The target was a winged helix-turn-helix domain-containing protein from Gammaproteobacteria.

Target sequence: MVEQYWVGDFFVDLSRNQISHQGECQTLAPKALAVLTCLAQNQGKVISLDTLLDTVWPDTVVSPNTLQRSIAQLRKALGDDGKVQGYIQTHAKKGYSLECEVRWGSKRAS

Starting nanobody binder, numbered sequentially along the chain: QVQLQESGGGLVQPGGSLRLSCAASGTRIRGGLYGWYRQAPGKERELVASILFRDNTHYAESVEGRFTISRDNVKNTLYLQMNSLKPEDTAMYYCRDFVNDSWGQGTQVTVSS

Every structure and effect on binding described here was computed, not measured in an experiment.

The first design changed His58 to Leu, Arg96 to Ser and Asn100 to Gly. His58 in CDR2 had packed on target Val2; in CDR3, Arg96 had hydrogen-bonded to the target's Ser15 backbone, while Asn100 had no steady partner. The binder bearing these mutations was predicted to underperform the parent sequence. It could not be placed reliably, though serine was probably too short to replace arginine's hydrogen bond.

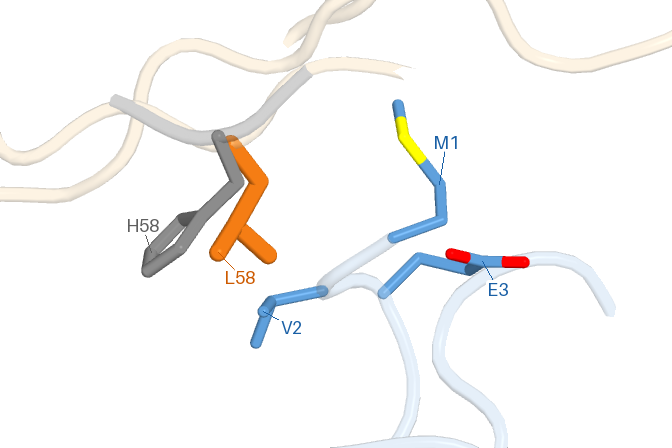
His58 to Leu, overlaid on the parent's pose near target Met1, Val2 and Glu3, with the old side chain gray, the new one orange and target residues blue. Throughout, dashed lines are the polar contacts of just the one model drawn; a bond that most other predictions lack is treated as absent in the text.

Next came Ser50 to Gln and Val99 to Ile. Ser50 in CDR2 had grazed target Met1 and Val2, and Val99 had packed on target Pro30 and Lys31. The pair seemed to diminish predicted affinity. The pose was uncertain, leaving the cause unresolved.

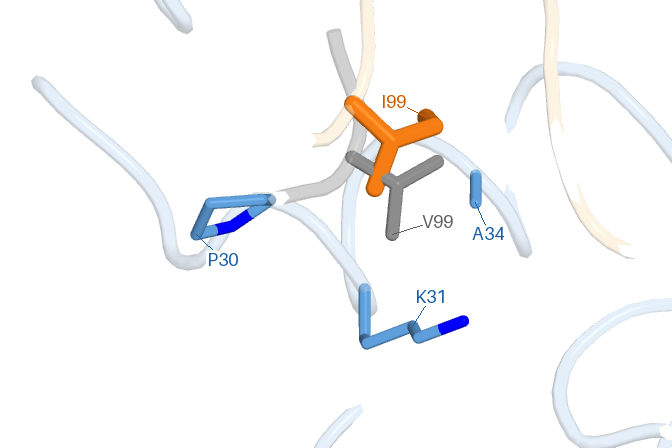
Val99 to Ile near target Pro30, Lys31 and Ala34.

Arg28 to Met altered a CDR1 residue that had formed a salt bridge with target Asp59. Predicted binding deteriorated versus the parent sequence. No dependable pose emerged; this parent may have relied on the charge pair, which neutral methionine could not form.

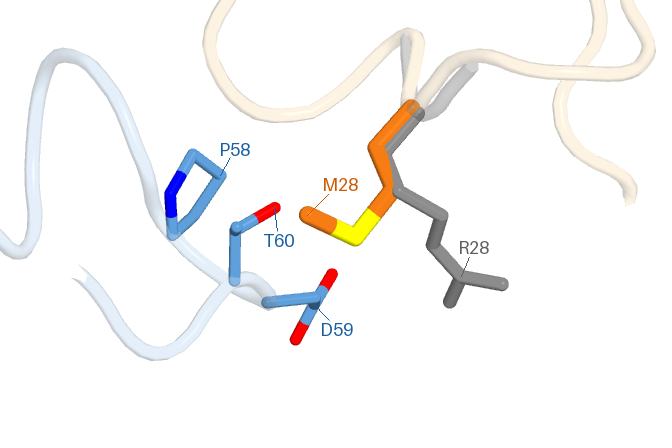
Arg28 to Met, overlaid on the parent's pose near target Pro58 and Asp59.

Consider Asn56 to Lys, Arg96 to Leu and Phe98 to Ala. Asn56 had brushed target Gln41, Arg96 had held target Ser15, and Phe98 had packed on target Glu3 and Ser15. The combination was predicted to hurt binding. Its placement was unclear, but removing neighboring large side chains plausibly weakened CDR3's hold.

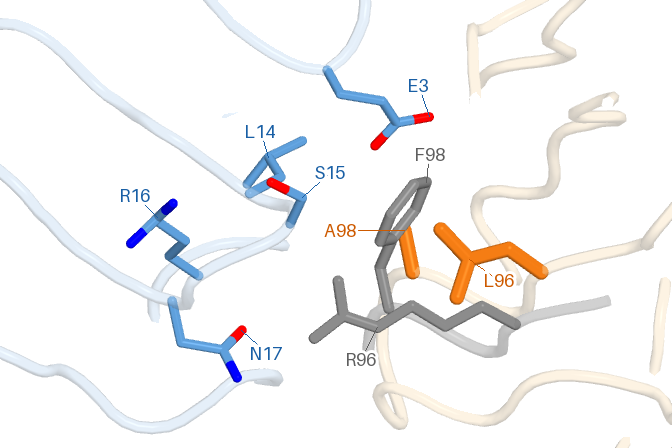
Phe98 to Ala and Arg96 to Leu near target Glu3, Leu14 and Ser15.

Phe53 to Ile was paired with Phe98 to Leu. Phe53 in CDR2 had lain against the target's helical residues Ala34, Cys38 and Thr55, and Phe98 against its Glu3 and Ser15. This binder was predicted to underperform the parent sequence. With no trustworthy pose, one could only suspect that branched side chains covered these surfaces less well than flat rings.

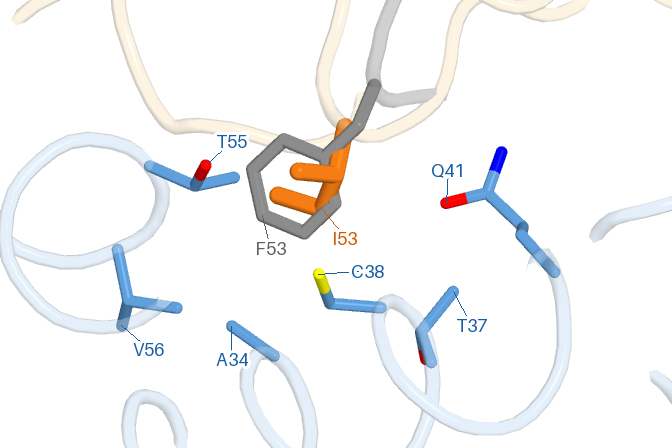
Phe53 to Ile near target Ala34, Cys38 and Thr55.

Gly31 to Thr added a side chain where CDR1 had skimmed target Lys31, Thr55, Val56 and Pro58. It seemed to diminish predicted affinity. The model settled on no clear pose, so contacts offered no explanation.

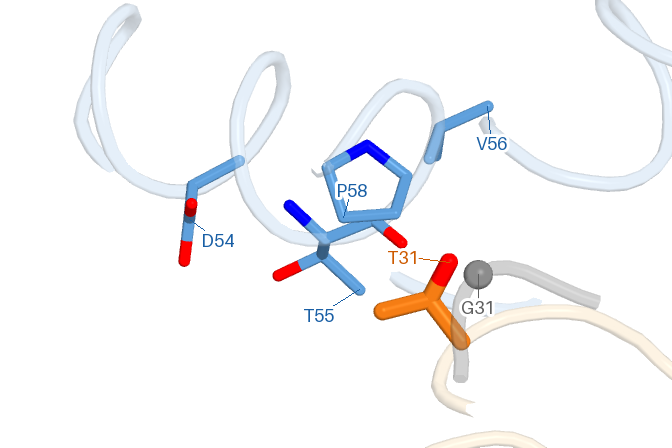
Gly31 to Thr, overlaid on the parent's pose near target Thr55, Val56 and Pro58.

Another design combined Gly31 to Gln, Arg54 to Gly and Tyr59 to Phe. Arg54 had hydrogen-bonded to target Asn42, while Gly31 and Tyr59 had only grazed the target. Predicted binding deteriorated versus the parent sequence. The pose was again doubtful, though glycine could not have kept arginine's side-chain interaction.

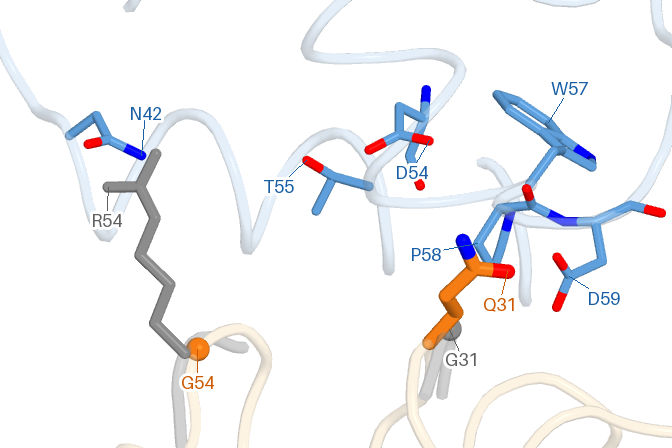
Gly31 to Gln and Arg54 to Gly, overlaid on the parent's pose near target Asn42, Thr55 and Pro58.

Take Gly31 to Thr together with Ser50 to Leu. The old residues had made only glancing contact, near target Pro58 and Val2 respectively. The pair was predicted to help binding greatly and became the parent sequence. Thr31 packed on target Pro58, and Leu50 on target Val2 and Glu3. Framework Leu47 shifted from target Met1 to Val2, and framework Tyr37 gained a hydrogen bond to target Ser15. Since Thr31 alone had fared worse, Leu50 made the difference, probably by filling space against the target's N-terminus. Whether it needed Thr31 was untested.

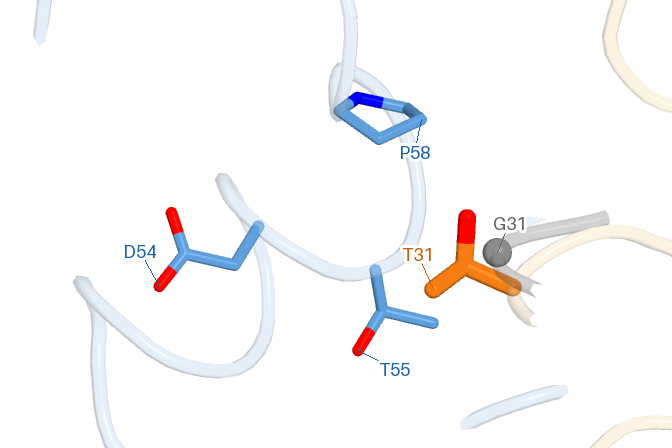
Gly31 to Thr near target Thr55 and Pro58, with the old binder overlaid on the new pose.

Phe98 to Tyr added a hydroxyl to a ring that now rested on target Leu14. The binder bearing it was predicted to outperform the parent sequence, and replaced it. Tyr98 kept the Leu14 contact and hydrogen-bonded to target Glu3, while binder Tyr37 switched from target Ser15 to Glu3. The acidic side chain apparently suited these hydroxyl donors in this parent.

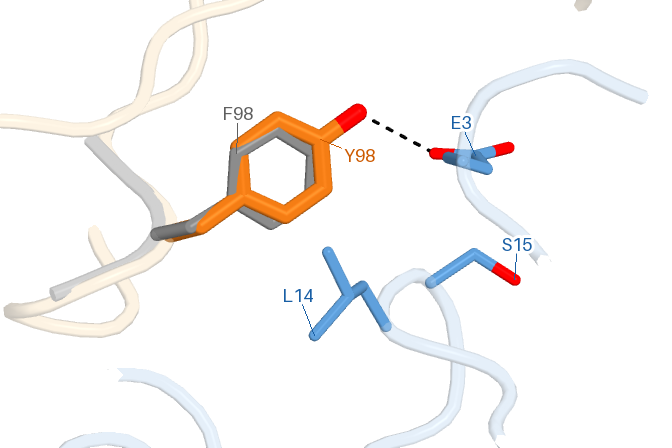
Phe98 to Tyr near target Glu3, Leu14 and Ser15.

Arg28 to Ile, Arg96 to Leu and Tyr98 to Met followed. Arg28 had engaged target Pro58 and Asp59, Arg96 target Ser15, and Tyr98 target Glu3 and Leu14. The mutations seemed to diminish predicted affinity sharply. No reliable pose remained, perhaps because hydrogen-bond donors had vanished from both CDR1 and CDR3.

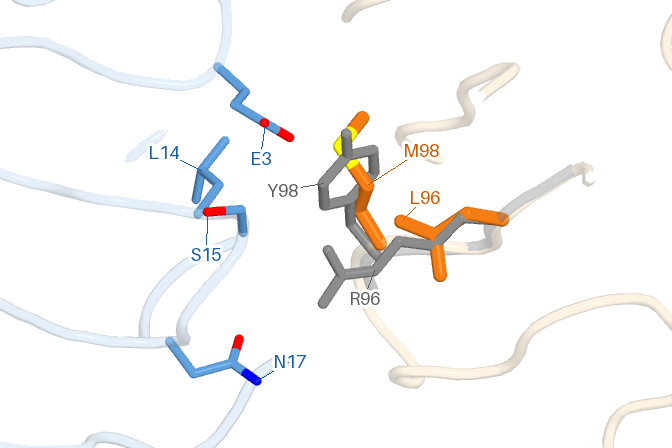
Tyr98 to Met and Arg96 to Leu, overlaid on the parent's pose near target Glu3, Leu14 and Ser15.

Thr27 to Asn and Arg96 to Phe replaced residues that had hydrogen-bonded to target Asp59 and Ser15, respectively. Predicted binding deteriorated steeply versus the parent sequence. The binder's position was uncertain, but phenylalanine would have supplied bulk without arginine's charge or hydrogen bonding.

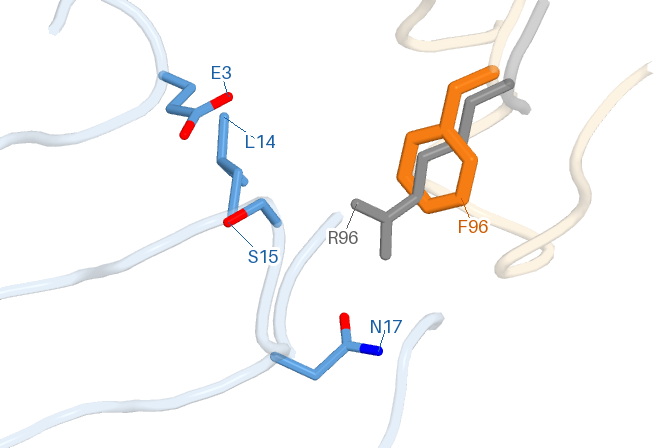
Arg96 to Phe near target Glu3 and Ser15.

Now consider Arg28 to Met, Arg54 to Tyr and His58 to Ser. Arg28 had held target Pro58 and Asp59, Arg54 had hydrogen-bonded to target Asn42, and His58 had packed on target Val2. The set was predicted to help binding and became the parent sequence. Met28 packed on Pro58 and Asp59 without the salt bridge. Tyr54 kept the Asn42 hydrogen bond and added packing on target Gln41 and Asn42, while Ser58 still touched Val2. Binder Thr31 also gained a hydrogen bond to the target's Thr55 backbone. No single mutation could be credited, but Met28, unfavorable alone earlier, was evidently tolerated in this setting.

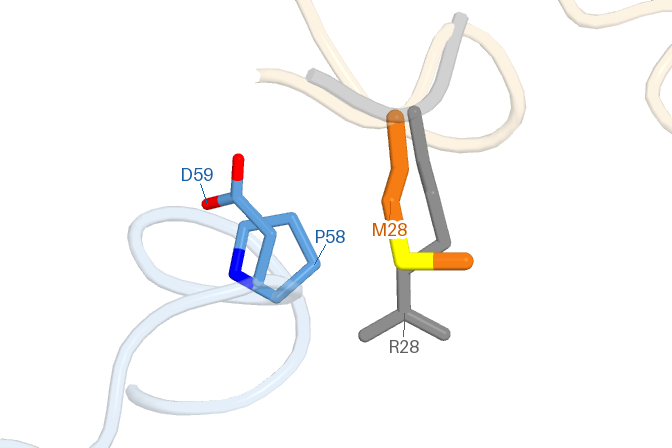
Arg28 to Met near target Pro58 and Asp59.

Leu52 to Gly came with Tyr59 to Asn. Leu52 in CDR2 had spanned target Val2, Gln41 and Trp104, whereas Tyr59 had grazed target Met1. This binder was predicted to underperform the parent sequence by far. Gly52 scarcely reached Gln41, binder Tyr54 lost its packing there, and Asn59 stayed peripheral. A gap left by the leucine was the likelier cause.

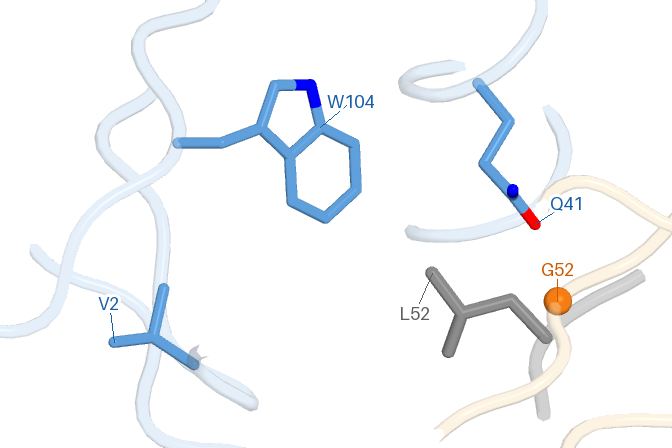
Leu52 to Gly near target Val2, Gln41 and Trp104.

Phe53 to Ser altered the residue covering target Ala34, Thr37, Cys38, Gln41 and Thr55. It seemed to diminish predicted affinity greatly. No convincing pose was found, suggesting that a small polar side chain could not anchor the binder on this helical patch.

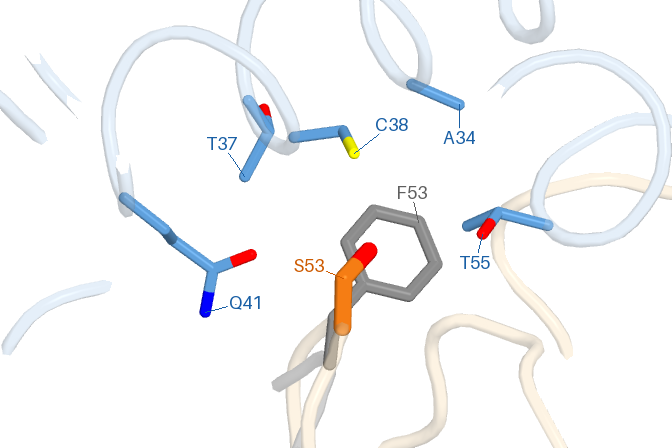
Phe53 to Ser near target Ala34, Thr37, Cys38, Gln41 and Thr55.

Tyr98 to Phe removed the hydroxyl bonded to target Glu3 from the ring lying on target Leu14. Predicted binding held steady versus the parent sequence, which was retained. Phe98 still packed on Leu14, and binder Tyr37 returned from target Glu3 to Ser15. The hydroxyl's earlier benefit thus appeared to depend on the surrounding sequence.

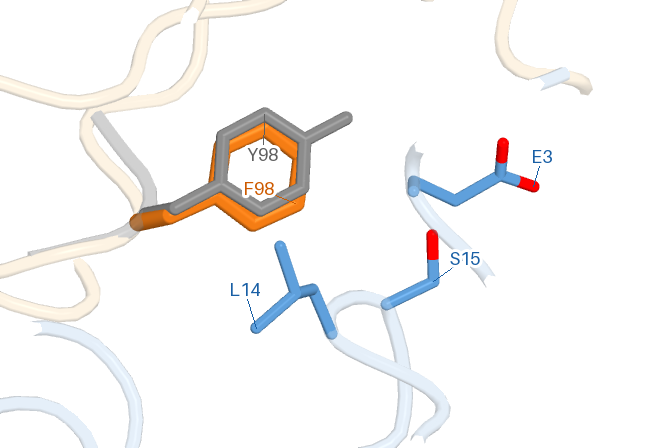
Tyr98 to Phe near target Glu3, Leu14 and Ser15.

Take Thr31 to Lys with Leu52 to Thr. Thr31 had fitted against target Thr55 and Pro58, and Leu52 against target Val2, Gln41 and Trp104. The pair was predicted to hurt binding badly. Lys31 formed a salt bridge with target Asp54 but lost Thr55, and Thr52 hydrogen-bonded to Gln41 but lost leucine's packing. The new polar contacts apparently did not repay the loss of close fit.

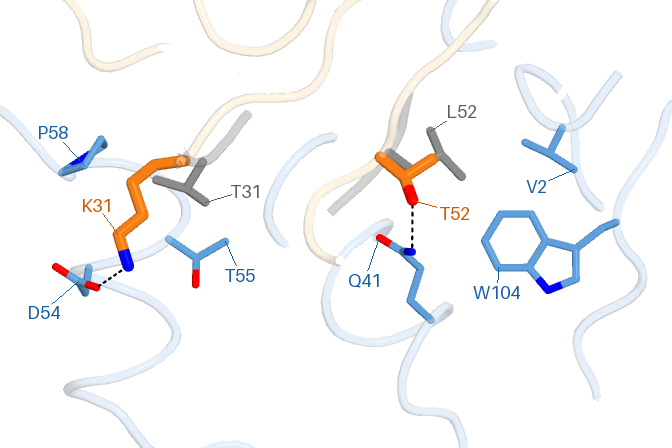
Thr31 to Lys and Leu52 to Thr near target Val2, Gln41, Asp54, Thr55 and Trp104.

The next design carried Thr27 to Leu, Tyr54 to Lys and Tyr59 to Pro. Thr27's backbone had hydrogen-bonded to target Asp59, Tyr54 had engaged target Gln41 and Asn42, and Tyr59 had brushed target Met1. It was predicted to underperform the parent sequence substantially. All the new residues made only faint contact. Losing Tyr54's interactions probably mattered, and proline may have strained the binder's backbone.

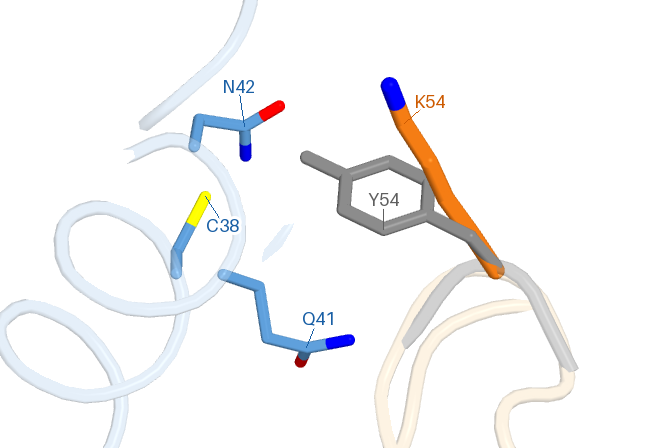
Tyr54 to Lys near target Gln41 and Asn42.

Thr31 to Arg, Leu50 to Tyr and Tyr59 to Phe changed residues that had touched target Thr55 and Pro58, Val2 and Glu3, and, faintly, Met1, respectively. They seemed to diminish predicted affinity markedly. Arg31 left Thr55 for a salt bridge with target Asp54, while binder Arg30 lost its own bridge there. Tyr50 kept leucine's partners, but binder Leu52 lost Val2. The larger side chains may simply have displaced useful neighbors.

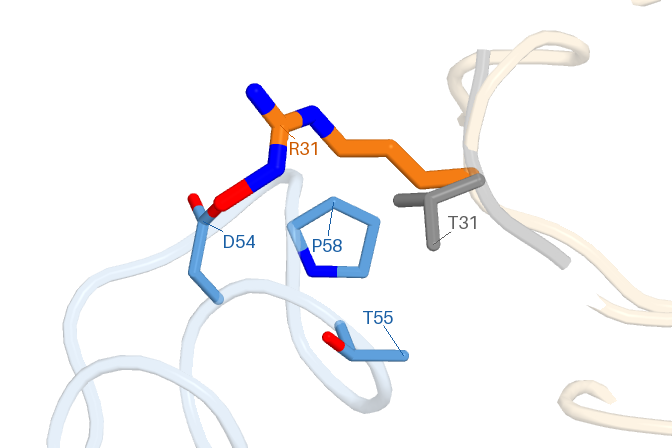
Thr31 to Arg near target Asp54, Thr55 and Pro58.

Gly26 to Arg changed a CDR1 position that had barely reached target Asp59. Predicted binding held steady versus the parent sequence, which was kept. Arg26 formed no salt bridge and probably lay too far out to matter.

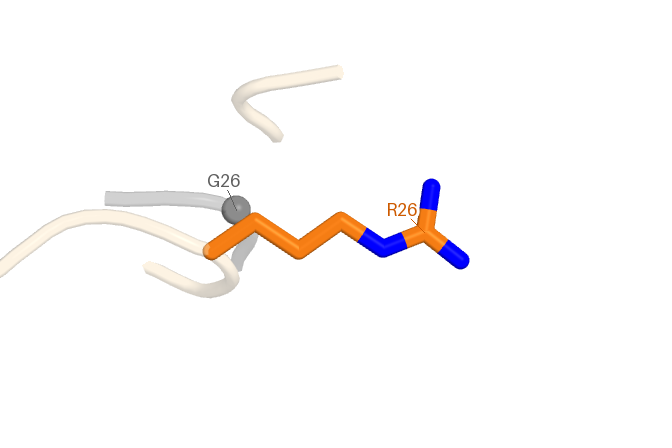
Gly26 to Arg, with no target residue close enough to be drawn.

The best design carried Arg28 to Met, Gly31 to Thr, Ser50 to Leu, Arg54 to Tyr, His58 to Ser and Phe98 to Tyr. It had a confidently modelled interface and was predicted to bind far better than the starting nanobody.

Final sequence: QVQLQESGGGLVQPGGSLRLSCAASGTMIRTGLYGWYRQAPGKERELVALILFYDNTSYAESVEGRFTISRDNVKNTLYLQMNSLKPEDTAMYYCRDYVNDSWGQGTQVTVSS

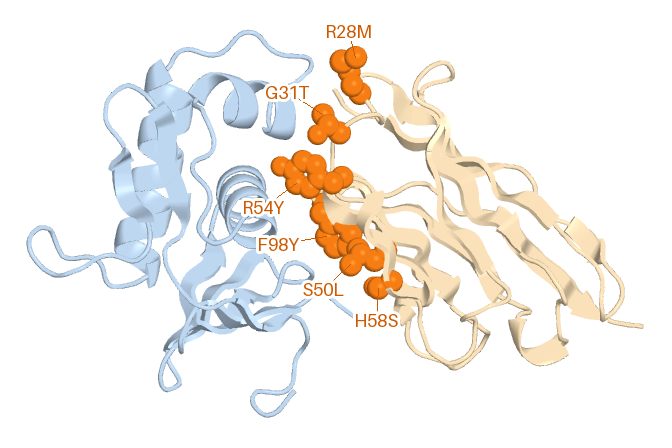
The final complex, with the target pale blue, the binder pale orange and the mutated side chains as orange spheres.

The predictions favored a hydrophobic center in CDR2: Phe53 on the target's helical patch around Ala34, Cys38 and Thr55, Leu52 between target Val2 and Trp104, and Leu50 against target Val2 and Glu3. Beside it, they favored Tyr54 on target Gln41 and Asn42. In CDR3, they favored an aromatic residue at 98 over target Leu14, and Arg96 bonded to target Ser15 and Glu3, although Arg96 was never changed alone. In CDR1, compact Thr31 suited target Thr55 and Pro58 when Leu50 was present, and position 28 could do without its charge in the improved background. The predictions disfavored designs that shrank Leu52 or Phe53, replaced Arg96 with a neutral residue, or traded snug packing at position 31 for a salt bridge to target Asp54.